This site on a DUF86 domain-containing protein from Flavobacteriales posed a problem of mixed chemistry. Its largely helical surface set acidic side chains (E72, D90, D94, D99) beside hydrophobic ones (I73, M76, Y79, I102). A binder had to cover the greasy patches without burying carboxylates that had no partner. All structures and outcomes below came from computer models, and none was checked by experiment.

Target sequence: MEIDKNLFRLEHIAENIERIENLIKILHSFDNFERKWIESEAMIQCFEIIGEAANHISEDLKGKYPEVAWNEIRGMRNYISHEYFGLQLDSLWDAAINDIPILKKQILKIKSDLTTKS

Starting nanobody: EVQLVESGGGLVQAGGFLRLSCELRGSTSRIRGMAWFRQAPGKEREFVAGMGIYTVYAEFVKGRFTISRDNAKSTVYLQMSSLKPEDTAIYFCARAKLSLYLRRPENIDYWGRGTQVTVSS

Here is the predicted structure of the unmutated complex.
């Protein structure tokens, strides 16, 4: 039951990572990302959903994977929820390019560990 | 090659203010994953403020410092106010490899030489 809830949240994170990857493919560049406000709003929403899902993962599981930036991801979600207009789009694009691939590998490893435990 | 050049340090009385600057040289046209750390004598280097996807501050800052940037000048600032003697330290500009890991010194790929801030009582 806790494992099922954690897996649900990990799948939700992975889905939104894939959406970020698709947005990068569509946009190709920061210049396009900056100009296309619909796609930038979609990117921001993906980051917020990732943060929300990560926040609901159990503290026990988070403790097993300290290499994941759990606290920083929670801070990001809280910031988007309360300080939206302070977001730096160039920093968000850089995170999508550089941080998200690392998070993807981390999330997929955790999912694999949980599903091969038996 | 990336270089970080700090300036703006100095001696100030308690309650005073300073603005630190960090110019990023030899980099791309964008600032990303920038932070300020500080180190007092005999202590470990500690996180002060960072600017990645959003701004983040160490708890001890309590609204006294503000980080900002000027992309046209490739410069990050730390506006310091209500300075206390315990703020005395060498302040280092830092650039992180990954924006989500600003607080982690092992994620820093470039350090500035540091600028001294001394707050007298």
């Amino acid at each position: 039951m806790e494992i099922d809830k954690n897996l649900f949240r990990l799948e939700h994170i992975a889905e939104n990572i894939e959406r970020i990857e698709n947005l990068i493919k569509i946009l190709h560049s920061f210049d396009n990302f900056e100009r296309k406000w619909i796609e930038s709003e979609a990117m921001i929403q993906c980051f917020e959903i990732i943060g929300e899902a990560a926040n609901h993962i159990s503290e026990d599981l988070k403790g097993k994977y300290p290499e994941v930036a759990w606290n920083e991801i929670r801070g990001m979600r809280n910031y988007i929820s309360h300080e939206y207009f302070g977001l730096q789009l160039d920093s968000l694009w850089d995170a999508a390019i550089n941080d998200i691939p690392i998070l993807k590998k981390q999330i997929l490893k955790i999912k694999s560990d949980l599903t091969t435990k038996s | 090659e990336v270089q970080l050049v700090e300036s703006g340090g100095g001696l100030v009385q308690a309650g005073g203010f300073l603005r630190l600057s960090c110019e990023l040289r030899g980099s791309t046209s964008r600032i990303r994953g920038m932070a300020w750390f500080r180190q007092a004598p005999g202590k470990e280097r500690e996180f002060v403020a960072g600017m990645g996807i959003y701004t983040v501050y160490a708890e001890f800052v309590k609204g006294r410092f503000t980080i900002s940037r000027d992309n046209a000048k490739s410069t990050v600032y730390l506006q310091m106010s209500s300075l206390k003697p315990e703020d005395t330290a060498i302040y280092f500009c830092a650039r992180a490899k990954l924006s989500l890991y600003l607080r982690r010194p092992e994620n820093i790929d470039y350090w500035g030489r540091g600028t001294q801030v001394t707050v007298s009582s």

Numbering runs sequentially along each chain, rather than by an antibody scheme. Each variant was built on, and compared with, the best design so far, the incumbent. Mutated residues belong to the binder, and the residues they touch belong to the target.

## Variant 1: positions 100, 101 and 103

Three CDR3 residues changed: L to V at position 100, Y to F at position 101 and R to N at position 103. L100 had packed against E72 and D99, and R103 had grazed E72. Y101 had rested on A69, hydrogen-bonding to Q106 and the backbones of E67 and A69.

The variant was predicted to be very harmful, and no reliable binding geometry emerged. Phenylalanine lacks tyrosine's hydroxyl, but the blame could not be assigned to one mutation.

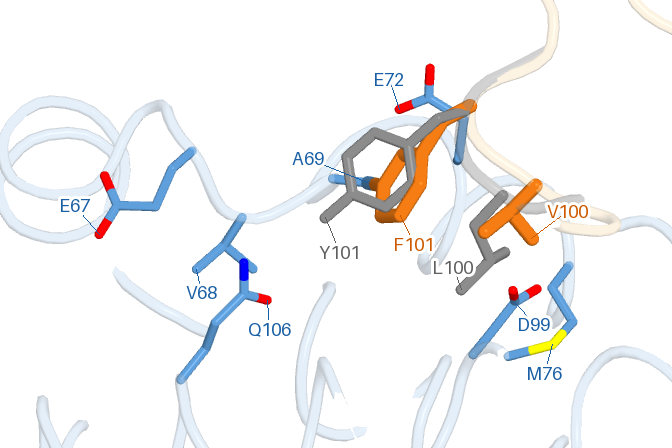
Y to F at position 101 and L to V at position 100, with old side chains gray, new ones orange and target residues, including A69, E72 and Q106, blue. Throughout, dashed lines are the polar contacts of just the one model drawn; the text counts only contacts that most of the models share.

## Variant 2: positions 32, 98 and 101

This variant combined R to K at position 32, L to S at position 98 and Y to R at position 101. R32, in CDR1, had touched D94, L98 had covered N98, D99 and I102, and Y101 had bonded to E67, A69 and Q106.

It underperformed badly in silico. K32 still touched D94 and S98 hydrogen-bonded to D99, but R101 only brushed its surroundings. Losing both leucine's packing and tyrosine's bonds probably outweighed the gains.

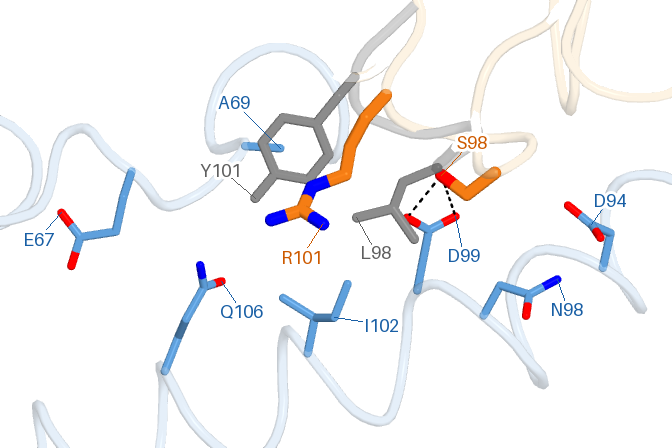
Y to R at position 101 and L to S at position 98, near target A69, D99, I102 and Q106.

## Variant 3: position 100

L to K at position 100 replaced a residue that packed on E72 and D99 and bonded to D99 through its own backbone.

The mutation was predicted to destabilize the complex severely, leaving no trustworthy pose. Despite the flanking acids, this spot apparently needed hydrophobic bulk more than positive charge.

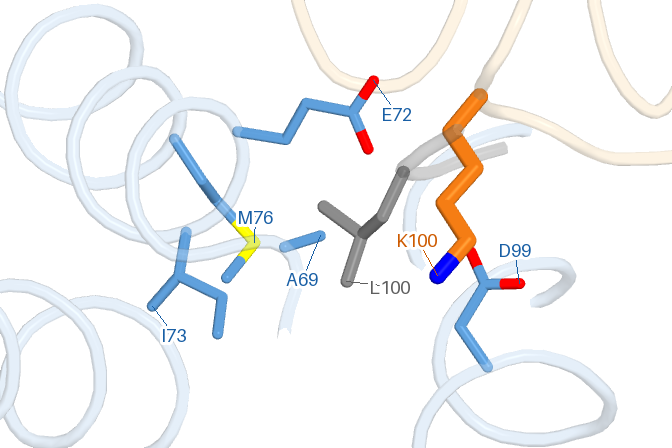
L to K at position 100, among target E72, I73, M76 and D99.

## Variant 4: position 104

R to K at position 104 altered a CDR3 residue hydrogen-bonded to the backbone of P66.

The change was predicted to be harmful. K104 kept that bond, and the binder's R103 gained a salt bridge to E72. However, L100 lost its packing on E72 and Y101 its bond to E67, suggesting that arginine had helped position the loop.

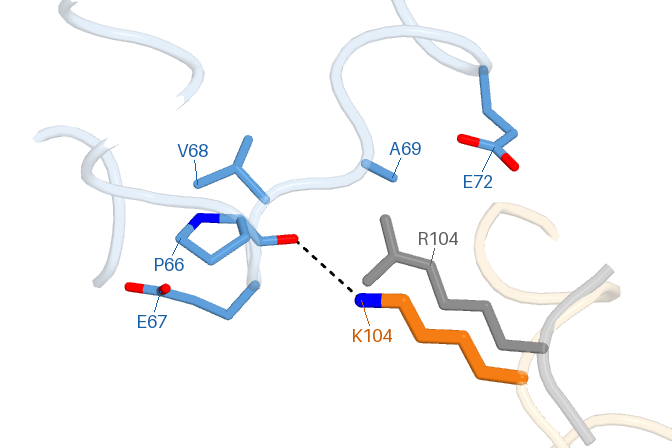
R to K at position 104, beside target P66, E67 and E72.

## Variant 5: positions 97 and 99

Here K to R at position 97 accompanied S to A at position 99. K97 had made no consistent contact, while S99 had bonded to D99 through its own backbone.

The pair outperformed the incumbent in silico and replaced it. R97 packed on N98, and A99 kept the backbone bond, which needs no hydroxyl. The binder's R69 lost a bond to S91. The new packing may have helped, but neither mutation was tested alone.

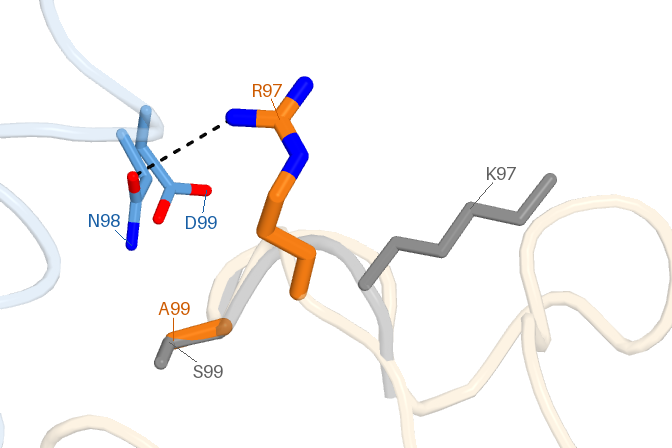
S to A at position 99 and K to R at position 97, with target N98 and D99.

## Variant 6: position 100

L to V at position 100 was now tried alone, shortening the side chain that lay against E72 and D99.

It was predicted to be very harmful, and the model found no convincing pose. Valine is shorter and branches next to the backbone, so hydrophobicity without the right shape seemed insufficient.

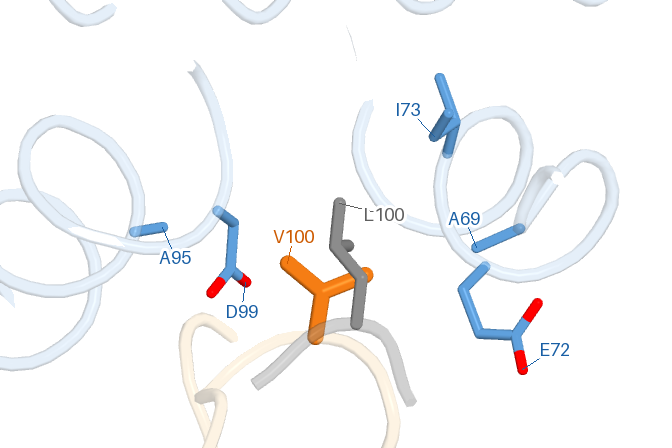
L to V at position 100, near target E72, I73 and D99.

## Variant 7: position 32

R to T at position 32 removed an arginine that, in this incumbent, packed on D94 and formed a salt bridge with it.

The mutation was predicted to stabilize the complex and was carried forward. T32 hydrogen-bonded to D94 and nestled against D90, S91 and D94. The binder's L100 also reached I73, although R104 lost a bond to the V68 backbone. A compact polar residue probably fitted more closely than a long charged one.

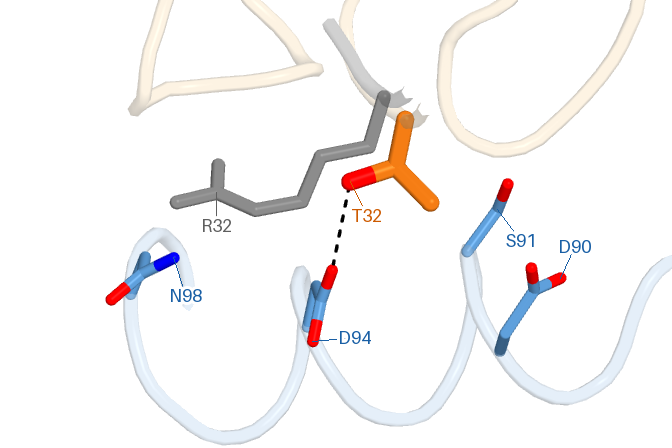
R to T at position 32, facing target D90, S91 and D94.

## Variant 8: positions 30, 54 and 98

The mutations were R to D at position 30, Y to Q at position 54 and L to N at position 98. R30 had touched F30 and D90 and paired with D94. Y54, in CDR2, had lain across G75, M76 and Y79, bonding to the E72 backbone. L98 had covered N98, D99 and I102.

The variant underperformed heavily in silico, with no dependable pose. Placing an acid near acids and removing two packing side chains could each have contributed.

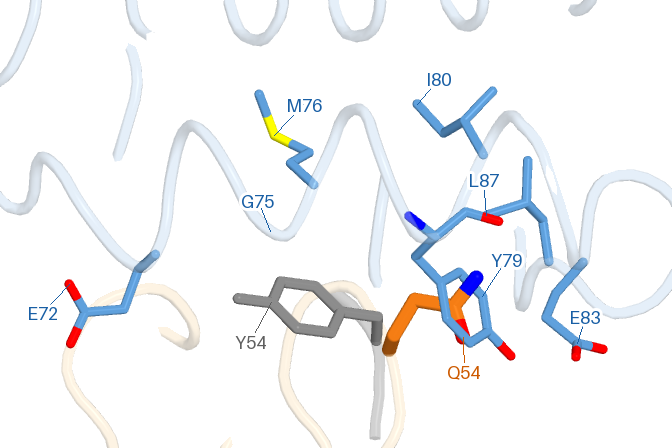
Y to Q at position 54, overlaid on the earlier design's pose near target G75, M76 and Y79.

## Variant 9: position 100

L to V at position 100 returned, this time with T32 present and the leucine touching I73 as well as E72 and D99.

Severe destabilization was again predicted, without a credible pose. The change in CDR1 evidently did not compensate for the shorter side chain.

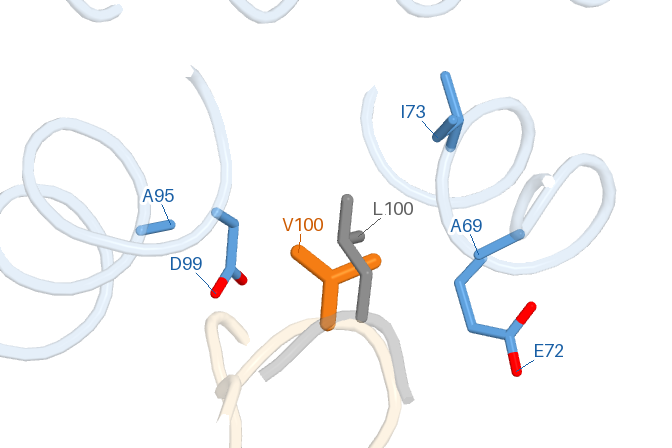
L to V at position 100, with target E72, I73 and D99.

## Variant 10: positions 54, 98 and 100

Y to L at position 54, L to E at position 98 and L to I at position 100 came together. The old residues had packed around M76, I102 and I73, respectively.

The combination was predicted to be very harmful and could not be placed reliably. Possible causes included the lost ring, an acid near D99 and isoleucine's valine-like branching.

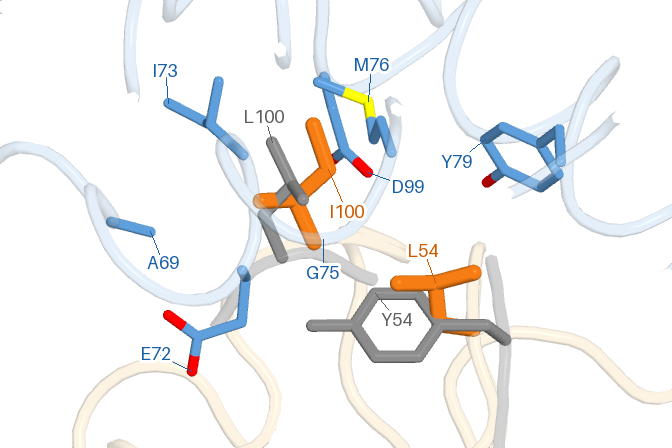
Y to L at position 54 and L to I at position 100, near target I73, M76 and Y79.

## Variant 11: positions 54, 97 and 99

This variant carried Y to I at position 54, R to Y at position 97 and A to H at position 99. Y54 had contacted E72, G75, M76 and Y79, R97 had touched N98, and A99 had bonded to D99.

It underperformed in silico. The backbone of Y97 bonded to N98, and H99 kept its bond while adding packing on D94 and A95. But I54 lost M76 and the E72 bond, and the binder's G52 lost its bond to S91, so weaker CDR2 anchoring was a plausible cause.

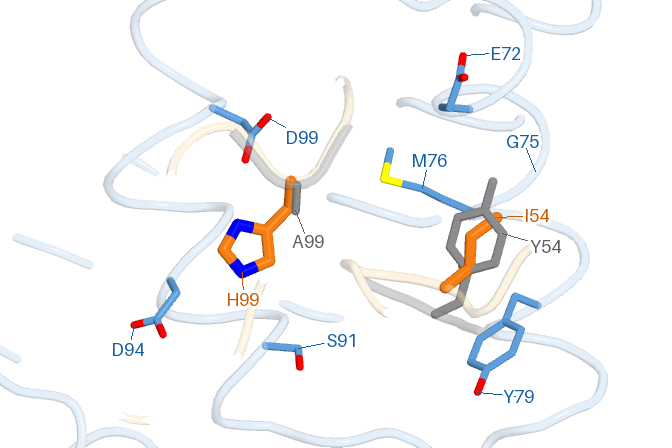
Y to I at position 54 and A to H at position 99, near target M76, Y79, D94 and D99.

## Variant 12: positions 97 and 98

R to T at position 97 and L to N at position 98 changed two residues that touched N98, the leucine also reaching D99 and I102.

The pair was predicted to destabilize the complex. T97 still touched the target's N98, and the new asparagine bonded to that residue's backbone. That bond probably did not repay the lost leucine packing, and Y101 also lost its bond to A69.

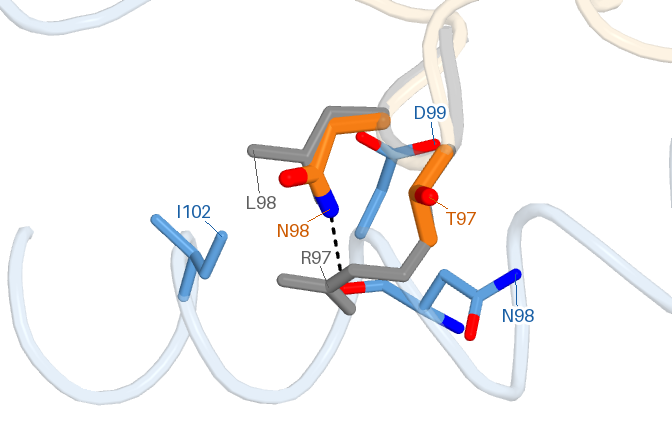
L to N at position 98 and R to T at position 97, against target N98, D99 and I102.

## Variant 13: positions 97 and 100

R to K at position 97 came with L to F at position 100. R97 had packed on N98, and L100 on E72, I73 and D99.

The changes were predicted to be harmless but brought no clear gain, so the incumbent stayed. K97 retained N98, while F100 kept leucine's contacts and added M76. The site apparently had room for a larger nonpolar side chain.

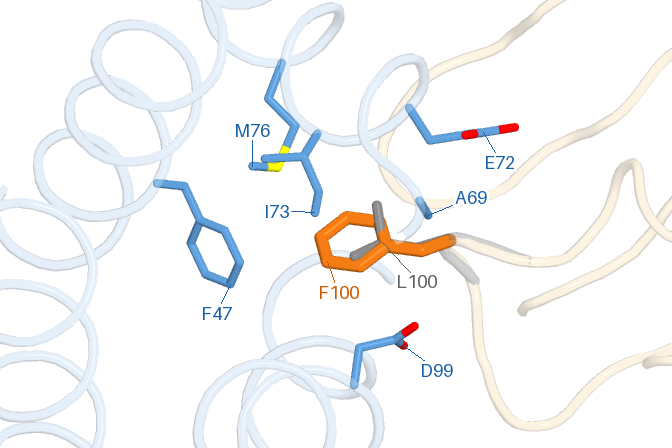
L to F at position 100, among target F47, E72, I73, M76 and D99.

## Variant 14: positions 30, 54 and 55

The mutations were R to I at position 30, Y to W at position 54 and T to I at position 55. R30 had contacted F30, D90 and D94, Y54 had bonded to E72 while packing around M76, and T55 had grazed Y79.

A large destabilization was predicted. I30 kept only D90, W54 kept the packing but not the hydrogen bond, and I55 merely skimmed Y79 and G86. Losing the salt bridge and the tyrosine's bond may both have mattered.

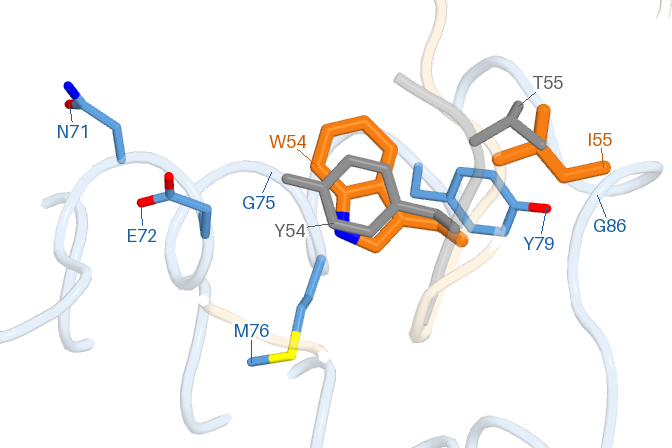
Y to W at position 54 and T to I at position 55, near target E72, M76 and Y79.

## Variant 15: positions 54 and 101

Y to G at position 54 and Y to T at position 101 removed the rings that lay against M76 and A69, respectively.

The variant fell far below the incumbent in silico and had no reliable pose. Neither small replacement was likely to reproduce tyrosine's combination of broad surface and far-reaching hydroxyl.

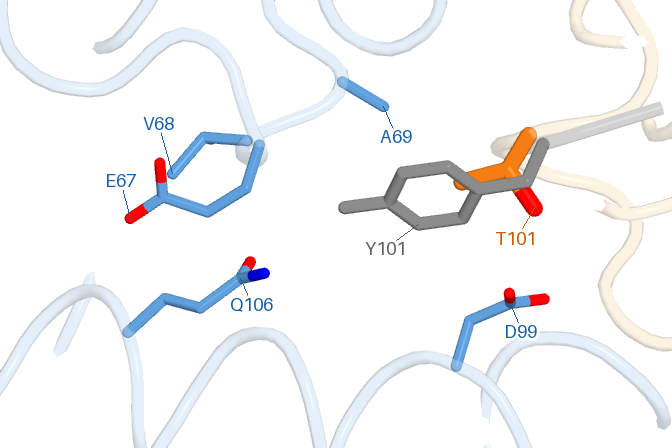
Y to T at position 101, near target E67, A69 and Q106.

## Variant 16: positions 31, 55 and 56

I to L at position 31 joined T to P at position 55 and V to Q at position 56. I31 and V56 had lacked persistent contacts, and T55 had only brushed Y79.

The trio was predicted to be helpful and became the incumbent. P55 packed on Y79, Q56 grazed E72, and L31 still made no steady contact. Proline may have added nonpolar contact and stiffened CDR2, although its contribution was not isolated.

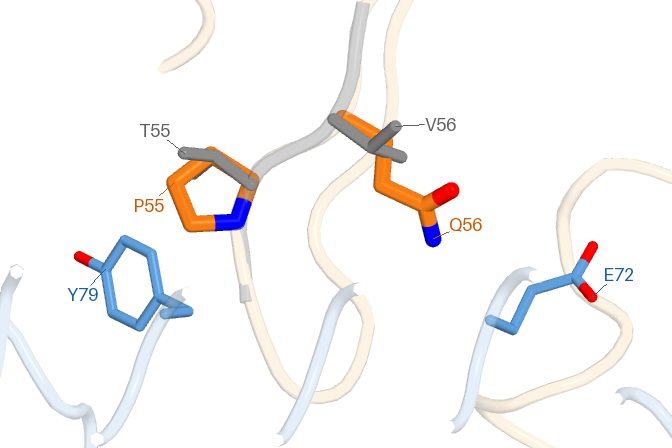
T to P at position 55 and V to Q at position 56, beside target E72 and Y79.

## Variant 17: positions 56, 98 and 100

This variant introduced Q to K at position 56, L to M at position 98 and L to Y at position 100. Q56 had grazed E72, L98 had covered N98, D99 and I102, and L100 had packed on E72, I73 and D99.

It was predicted to be very harmful. Yet K56 packed on E72, M98 kept leucine's partners, and Y100 added the target's F47, so the contacts did not explain the result. Since phenylalanine had been tolerated, a buried hydroxyl was one possibility.

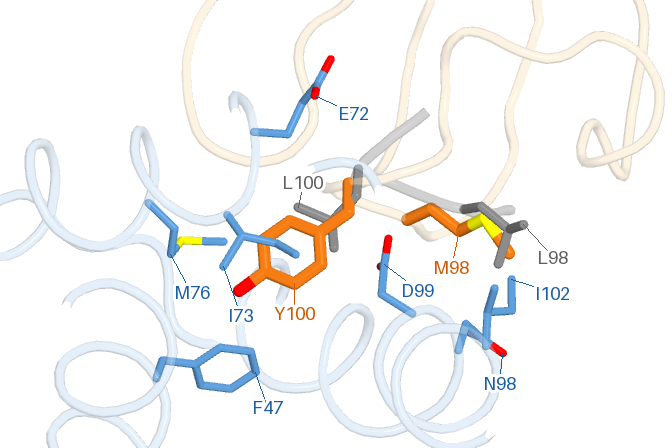
L to Y at position 100 and L to M at position 98, near target F47, I73, D99 and I102.

## Variant 18: positions 52, 101 and 104

G to H at position 52 was combined with Y to E at position 101 and R to K at position 104. The G52 backbone had bonded to S91, Y101 had engaged E67, A69 and Q106, and R104 had lightly touched the stretch around P66.

The variant underperformed sharply in silico. H52 added hydrogen bonds to S91 and D94, but the binder's R30 and T32 lost their bonds to D94. E101 scarcely reached E67, and K104 had no lasting contact. Histidine may have displaced useful partners while glutamate abandoned tyrosine's.

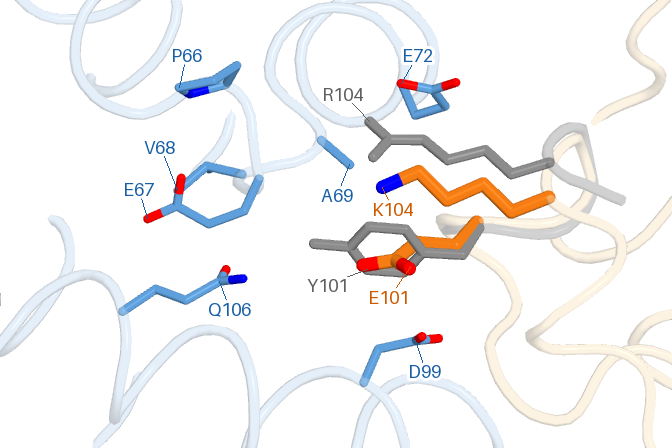
Y to E at position 101 and R to K at position 104, near target P66, E67, A69 and Q106.

## The resulting design

Variant 16 was the overall best, carrying L31, T32, P55, Q56, R97 and A99. It far outperformed the starting nanobody in silico, with a confidently modelled interface.

Final sequence: EVQLVESGGGLVQAGGFLRLSCELRGSTSRLTGMAWFRQAPGKEREFVAGMGIYPQYAEFVKGRFTISRDNAKSTVYLQMSSLKPEDTAIYFCARARLALYLRRPENIDYWGRGTQVTVSS

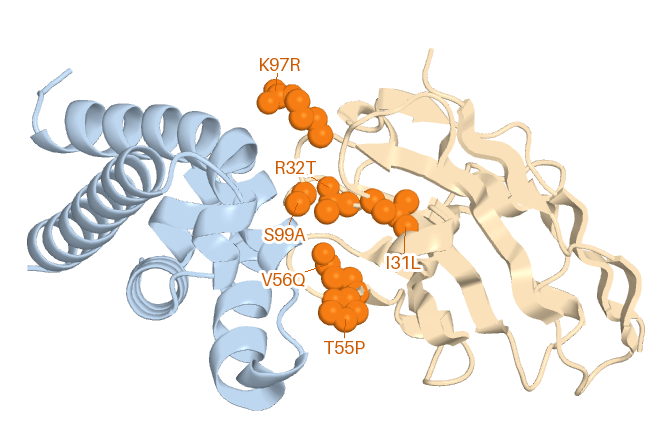
The whole final complex, with the target pale blue, the binder pale orange and side chains that differ from the start as orange spheres.

The predictions favored a hydrophobic center held by well-placed hydrogen bonds. Binder position 100 needed a nonpolar residue with reach toward I73: leucine, or possibly phenylalanine, but not valine or lysine. They also favored L98 over I102, Y54 across G75, M76 and Y79, and Y101 between E67, A69 and Q106, although replacements for these three came only alongside other mutations.

Around the acidic D90 and D94, the favored binder arrangement was a small polar T32 with R30 and framework R69 supplying salt bridges. Backbone bonds from G52 to S91 and from A99 to D99, with P55 on Y79 and R97 on N98, completed the interface. The predictions argued against shortening R104 to lysine and, less directly, against adding acids near the target's carboxylates or trading nonpolar packing for an isolated hydrogen bond.